# Side-chain swaps in a minibinder against HsaB

A phenylalanine on a strand, in a patch otherwise rich in aspartate and glutamate, marked the site on the target, the flavin-dependent monooxygenase reductase subunit HsaB from Eubacteriales.

Target sequence: MSENNIRSAMNAMTHGVYVIGTHADEKYNLMTAAWLSQISGRPPMLMAAVSKSHYTAELLKASSKFSVSVLTKDQRDIALKCGSVSGRKKDKLAEVDVIFTEEELPFIKGAAACIICEVTSVKESADHCLFIAEAVRGQMFSGEALLYREKDFF

Starting 70-residue minibinder: HRLSPAEVARIVRRMYRLLEIGQKKLRAGKYDSYRRYYESVRRLFLRKYEGFPELARALDRVLAEMERHL

Here is the predicted structure of the unmutated complex.
Amino acid sequence: MSENNIRSAMNAMTHGVYVIGTHADEKYNLMTAAWLSQISGRPPMLMAAVSKSHYTAELLKASSKFSVSVLTKDQRDIALKCGSVSGRKKDKLAEVDVIFTEEELPFIKGAAACIICEVTSVKESADHCLFIAEAVRGQMFSGEALLYREKDFF
Amino acid sequence: HRLSPAEVARIVRRMYRLLEIGQKKLRAGKYDSYRRYYESVRRLFLRKYEGFPELARALDRVLAEMERHL
Repeated sequence: MSENNIRSAMNAMTHGVYVIGTHADEKYNLMTAAWLSQISGRPPMLMAAVSKSHYTAELLKASSKFSVSVLTKDQRDIALKCGSVSGRKKDKLAEVDVIFTEEELPFIKGAAACIICEVTSVKESADHCLFIAEAVRGQMFSGEALLYREKDFF
Repeated sequence: HRLSPAEVARIVRRMYRLLEIGQKKLRAGKYDSYRRYYESVRRLFLRKYEGFPELARALDRVLAEMERHL
């Protein structure tokens, strides 16, 4: 087996496809993420790994609240649009069908579910911040969740 | 409770930021998305800001401008 296949092997892991919605003051962002997982059932908690260089990591450190949109199979185009490295150059909220939670967090209209999270701690890996959060509110809608088997970029 | 001038300025900047994002949707021809966006923004603003007289002028101006394009 080739030693250079680590990235390919890691990309064989399956993931859900999510959009993280954030807000700090007048700054809003949407970021596609696959590196999310539930890490507790009682209380319900999840983690999200976000590149240290992403605008979203900056906003999450400032705000401590975020939304998670669980995308449907029909929302692959939204996943691509929100997968940009930097929201500083584009108003991603203008690019997709977005509405707001009571917490003033943007989320994707038509997603299968919306989860509202509050960050309880932040850890770091080599190139990512790991945001550990409690899920404090959730709504189910309709639609089959979108799955990714491979991810080539952050 | 009264808002400080600094708080008013921050909230007003948020209001105009969301107006600007809506204008970008309109320029891109995304009118159905704009209508849903406006309905959501209006509901949020009224819930959070309607009870503050120091925001009333900005609130009315921003919502009226957004409504003109429905």

All structures and binding outcomes here were predictions, with no experiment behind them.

At the start, binder helix 2 lay along the target strand carrying that phenylalanine, F100. Helix 1 reached from the target's acidic D25 and E26 loop to its helical L93 and A94. Each variant made one swap in the incumbent, the best design so far, and was carried forward only if it ranked higher.

1. K to F at position 25, in helix 1, sharply reduced predicted engagement relative to the incumbent. The lysine had hydrogen-bonded to the backbone of target L93 and V96 and rested against A94. Phenylalanine cannot donate such bonds, which may explain the loss, but the variant gave no reliable bound structure to inspect. K25 stayed.

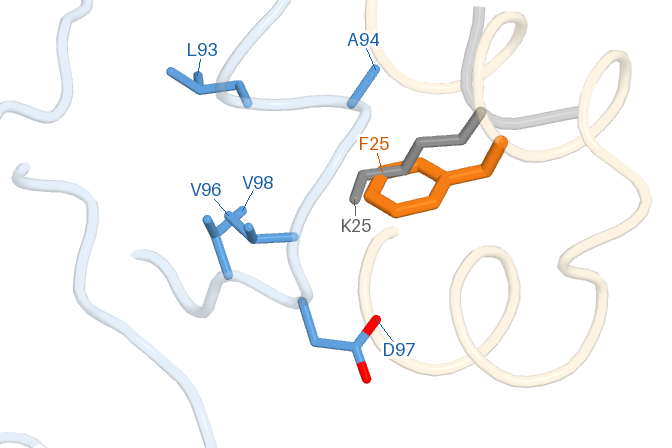
K to F at position 25 beside target L93, A94 and V96, with the old side chain gray, the new one orange and target residues blue. Throughout, dashed lines are the polar contacts of just the one model drawn; the discussion ignores those that don't recur across predictions.

2. Y to I at position 37, in helix 2, was predicted to weaken affinity greatly. The tyrosine had packed against target V98 and F100, whereas isoleucine only grazed them. Although hydrophobic, the shorter, branched side chain apparently lacked the ring's reach. Several helix 1 contacts also shifted, and the swap was dropped.

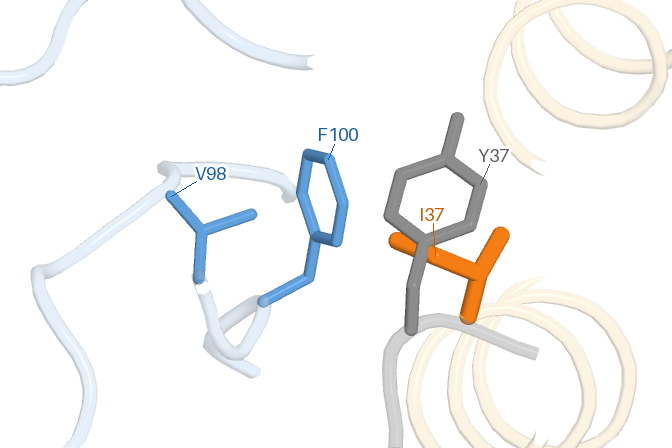
Y to I at position 37, with target V98 and F100.

3. L to Q at position 18, in helix 1, was neutral for modelled binding. Leucine had touched target Y28 and F100, while glutamine kept only Y28. Small gains elsewhere, including binder Y37 against target L93, may have offset the loss. The incumbent kept L18.

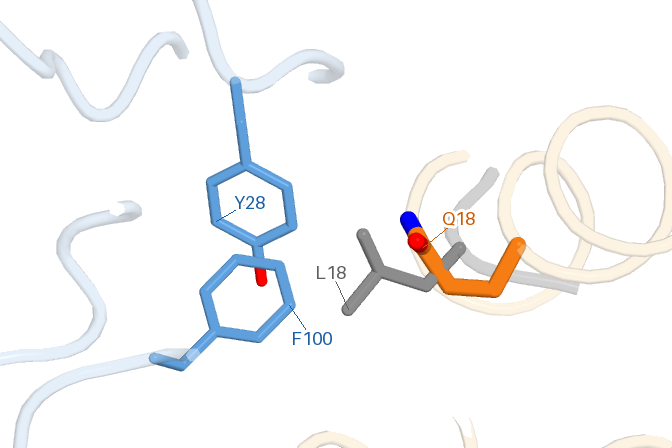
L to Q at position 18, with target Y28 and F100.

4. S to A at position 33, in helix 2, left predicted affinity flat. Serine had only skimmed target V96 and D97, and alanine settled against D97. The hydroxyl seemed to contribute little, but removing it brought no advantage, so S33 remained.

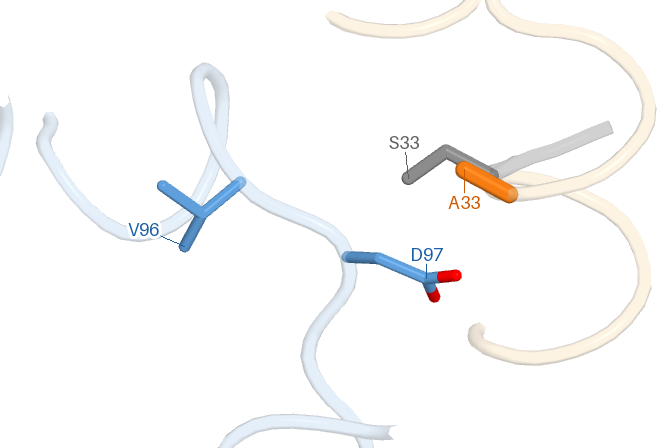
S to A at position 33, with target V96 and D97.

5. R to D at position 14, in helix 1, was tried, and binding dropped steeply in the model. Arginine had lain against target D25 and E26 and formed a salt bridge with E104. Aspartate instead placed a negative charge near E104, probably turning attraction into repulsion. The incumbent stood.

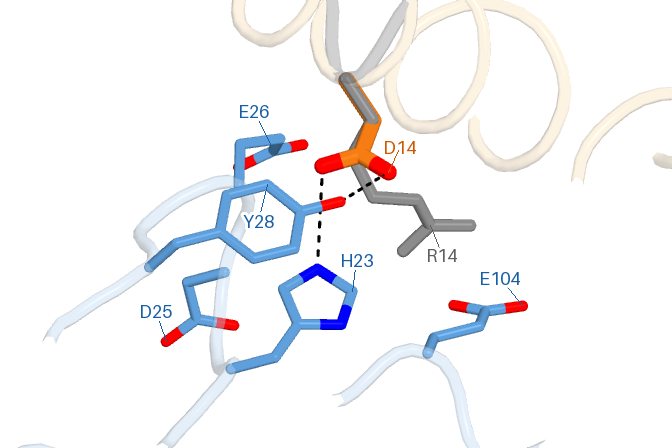
R to D at position 14, with target D25, E26 and E104.

6. R to K at position 36, in helix 2, gave predicted engagement comparable to the incumbent's. Lysine preserved the salt bridge to target D97 but lost arginine's contact with target K109. Nearby, binder K30 paired with target E95, and binder S33 hydrogen-bonded to D97. Either positive side chain appeared adequate, and R36 was retained.

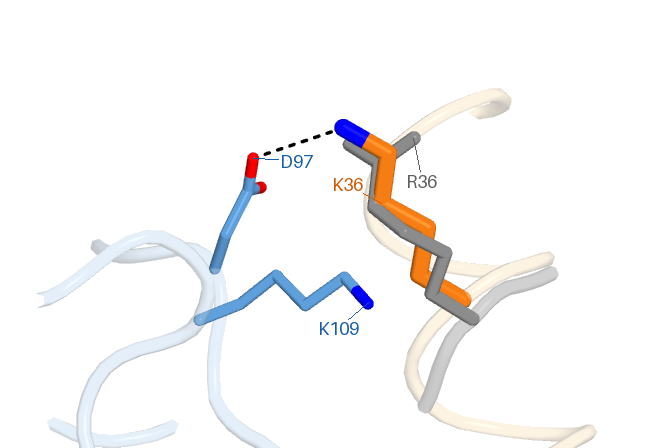
R to K at position 36, with target D97 and K109.

7. Y to A at position 37 was predicted to reduce affinity. Alanine still touched target V98 but no longer reached F100, and binder L44 lost its contact with F100 too. Poorer coverage of the target's ring was the likely cost. Y37 stayed.

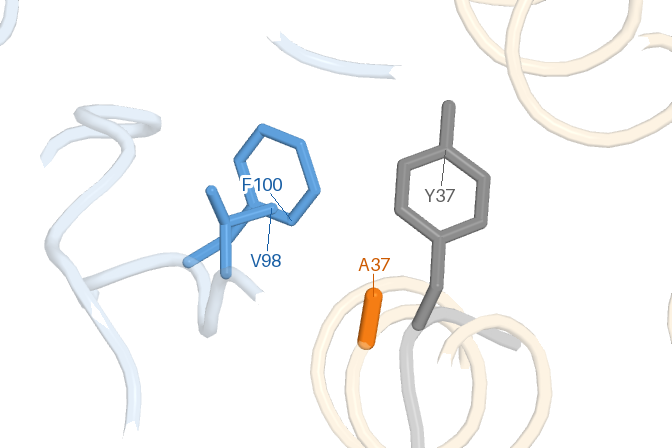
Y to A at position 37, with target V98 and F100.

8. L to V at position 44, in helix 2, was favorable for computed binding. Leucine had contacted target F100 and E104, while valine met F100, T101 and E102. Neighbouring binder F45 also gained contact with F100, suggesting that the smaller side chain let the helix fit the strand more closely. This variant became the incumbent.

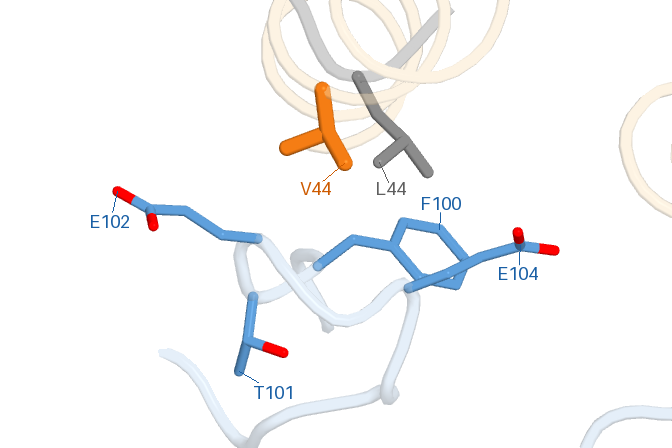
L to V at position 44, with target F100, T101, E102 and E104.

9. S to L at position 40, in helix 2, sent predicted affinity far down. Serine had sat against target I99 and hydrogen-bonded to the backbone of F100. The leucine variant could not be placed on the target with confidence. Added bulk in a close-fitting spot and loss of the hydroxyl were both plausible causes, and S40 was kept.

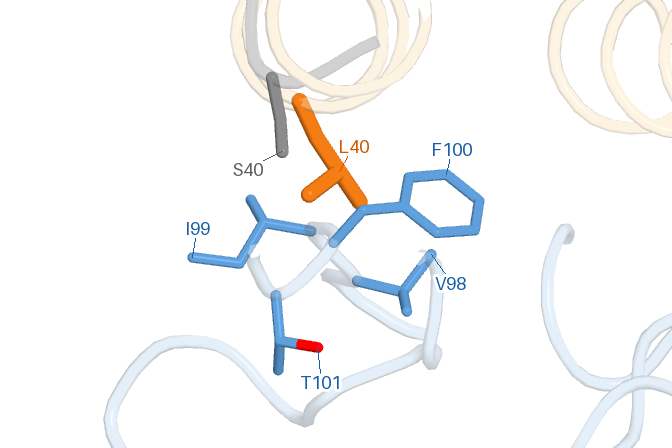
S to L at position 40, with the variant laid onto the earlier design's pose beside target V98, I99, F100 and T101.

10. F to R at position 45, in helix 2, was tried, and modelled binding fell sharply. Phenylalanine had packed against target F100 and E104. Arginine found no lasting partner despite the nearby acids, and binder V44 lost touch with target F100 and T101. Packing seemed to matter more here than charge, and the swap was discarded.

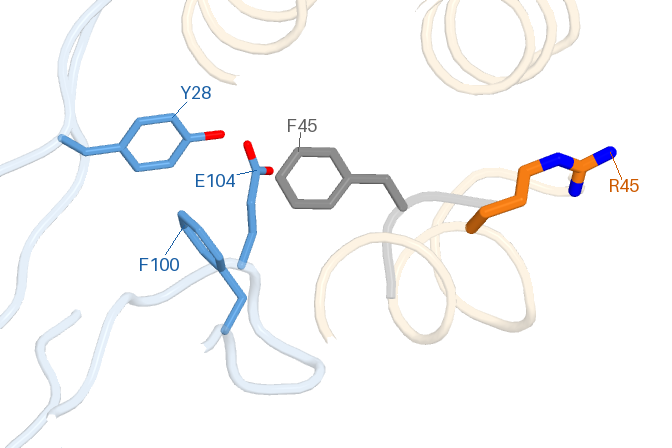
F to R at position 45, with target Y28, F100 and E104.

11. I to V at position 21, in helix 1, left computed engagement about level with the incumbent's. Valine, one carbon smaller, gave up target D91 but held L93 and A94. Those hydrophobic contacts apparently sufficed. The incumbent kept I21.

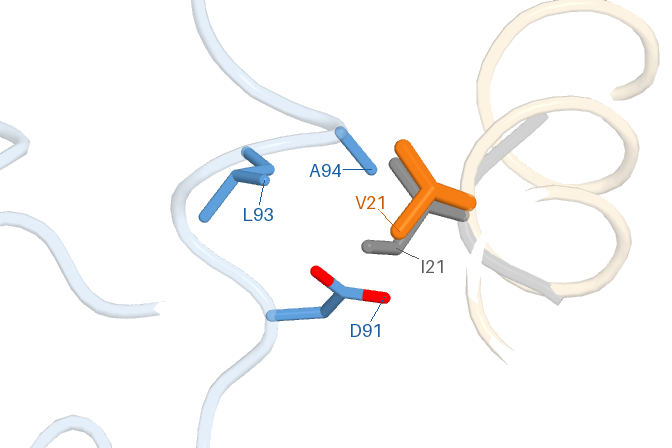
I to V at position 21, with target D91, L93 and A94.

12. K to L at position 25 was predicted to cut affinity severely. Leucine retained the contact with target A94 but lost the hydrogen bonds to the L93 and V96 backbone. Together with the phenylalanine variant, this suggested that lysine's amino group supplied something hydrophobic packing could not replace. K25 remained.

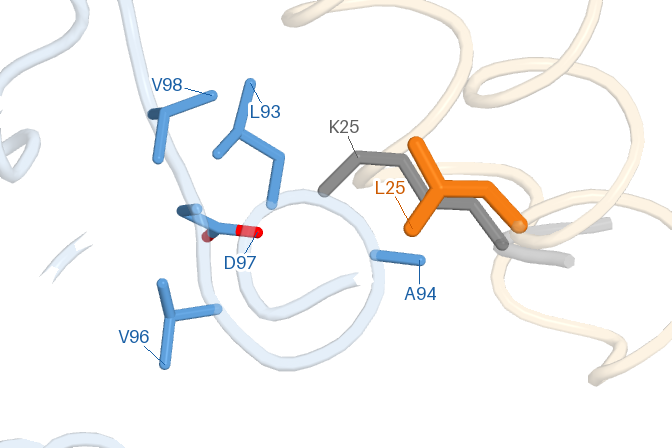
K to L at position 25, with target L93, A94 and V96.

13. Y to A at position 49, in helix 2, was favorable for predicted binding. Tyrosine had touched and hydrogen-bonded to target E104, whereas alanine made no persistent contact, so the local change did not explain the gain. Removing the ring may have let helix 1 settle differently: binder R14 gained packing against target D25 and E104 while losing Y28 and its bond to the D25 backbone, and binder R17 replaced R13 against target E26. The variant, carrying V44 and A49, became the incumbent.

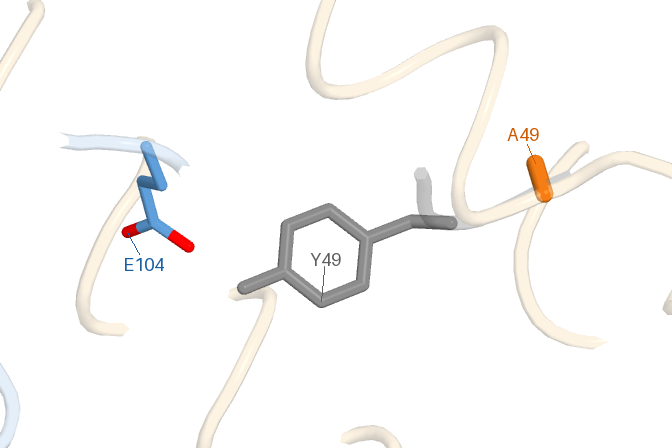
Y to A at position 49, with target E104.

14. Y to A at position 37, now alongside V44 and A49, brought predicted affinity down steeply. This time alanine held neither target V98 nor F100, both of which tyrosine had covered. The additional loss of V98 may explain why the penalty was larger than in variant 7. The incumbent was unchanged.

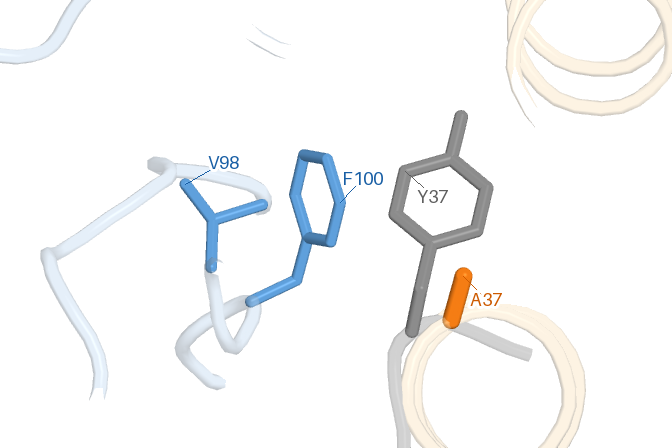
Y to A at position 37, with target V98 and F100.

15. R to I at position 14 was tried, and binding dropped heavily in the model. Isoleucine lay against target E26 and Y28 but could not replace the salt bridge to E104. Binder R17 also lost its bridge to target D91. Since a neutral side chain had fared poorly, as had an acidic one, the missing arginine probably mattered even without repulsion. R14 stayed.

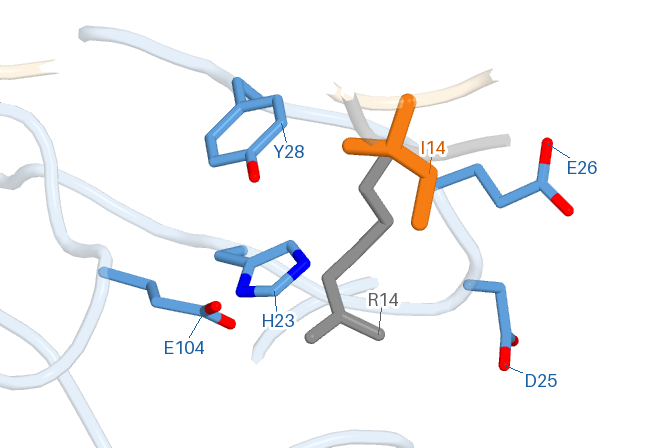
R to I at position 14, with target D25, E26, Y28 and E104.

16. R to H at position 13, in helix 1, reduced predicted engagement relative to the incumbent. Arginine had only brushed target E26, while histidine packed against it and formed a hydrogen bond, so the contacts did not account for the decline. Loss of positive charge near an acidic loop was one possible reason. The swap was not kept.

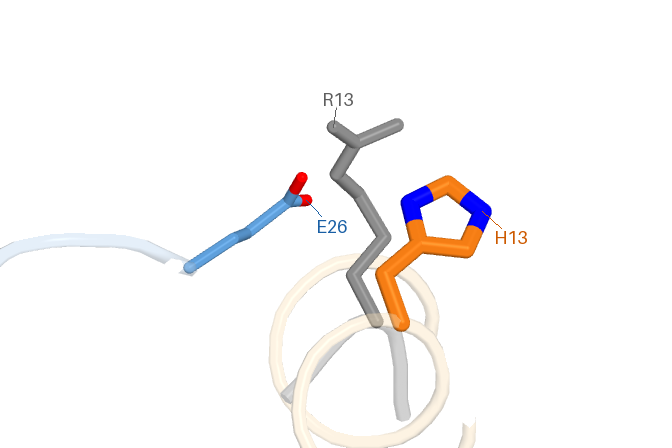
R to H at position 13, with target E26.

The best design overall was variant 13, combining L to V at position 44 with Y to A at position 49. Its predicted binding was far better than the starting design's, and its interface was modelled with confidence.

Final sequence: HRLSPAEVARIVRRMYRLLEIGQKKLRAGKYDSYRRYYESVRRVFLRKAEGFPELARALDRVLAEMERHL

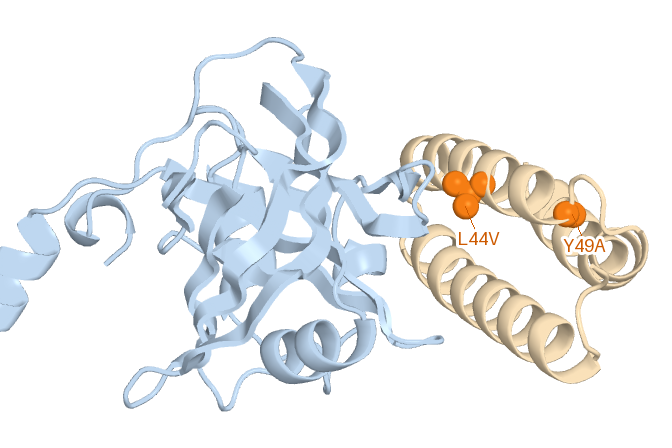
The whole final complex, with the target pale blue, the binder pale orange and the side chains that differ from the start shown as orange spheres.

The predictions favored a binder that covered target V98 and F100 and met the surrounding acids with positive charge. On helix 2, that meant aromatic side chains at positions 37 and 45, a compact hydrophobic one at 44, and a small hydrogen-bonding one at 40 for the F100 backbone. Alanine was preferred to tyrosine at 49. On helix 1, they favored arginine at 14 to pair with target E104, lysine at 25 to bond to the backbone of target L93 and V96, and arginine over histidine at 13. Binder Q18, V21, A33 and K36 were each tolerated without gain. The changes to avoid were acidic or hydrophobic replacements at 14, hydrophobic ones at 25, shorter side chains at 37, bulk at 40, and a positive charge in place of the ring at 45.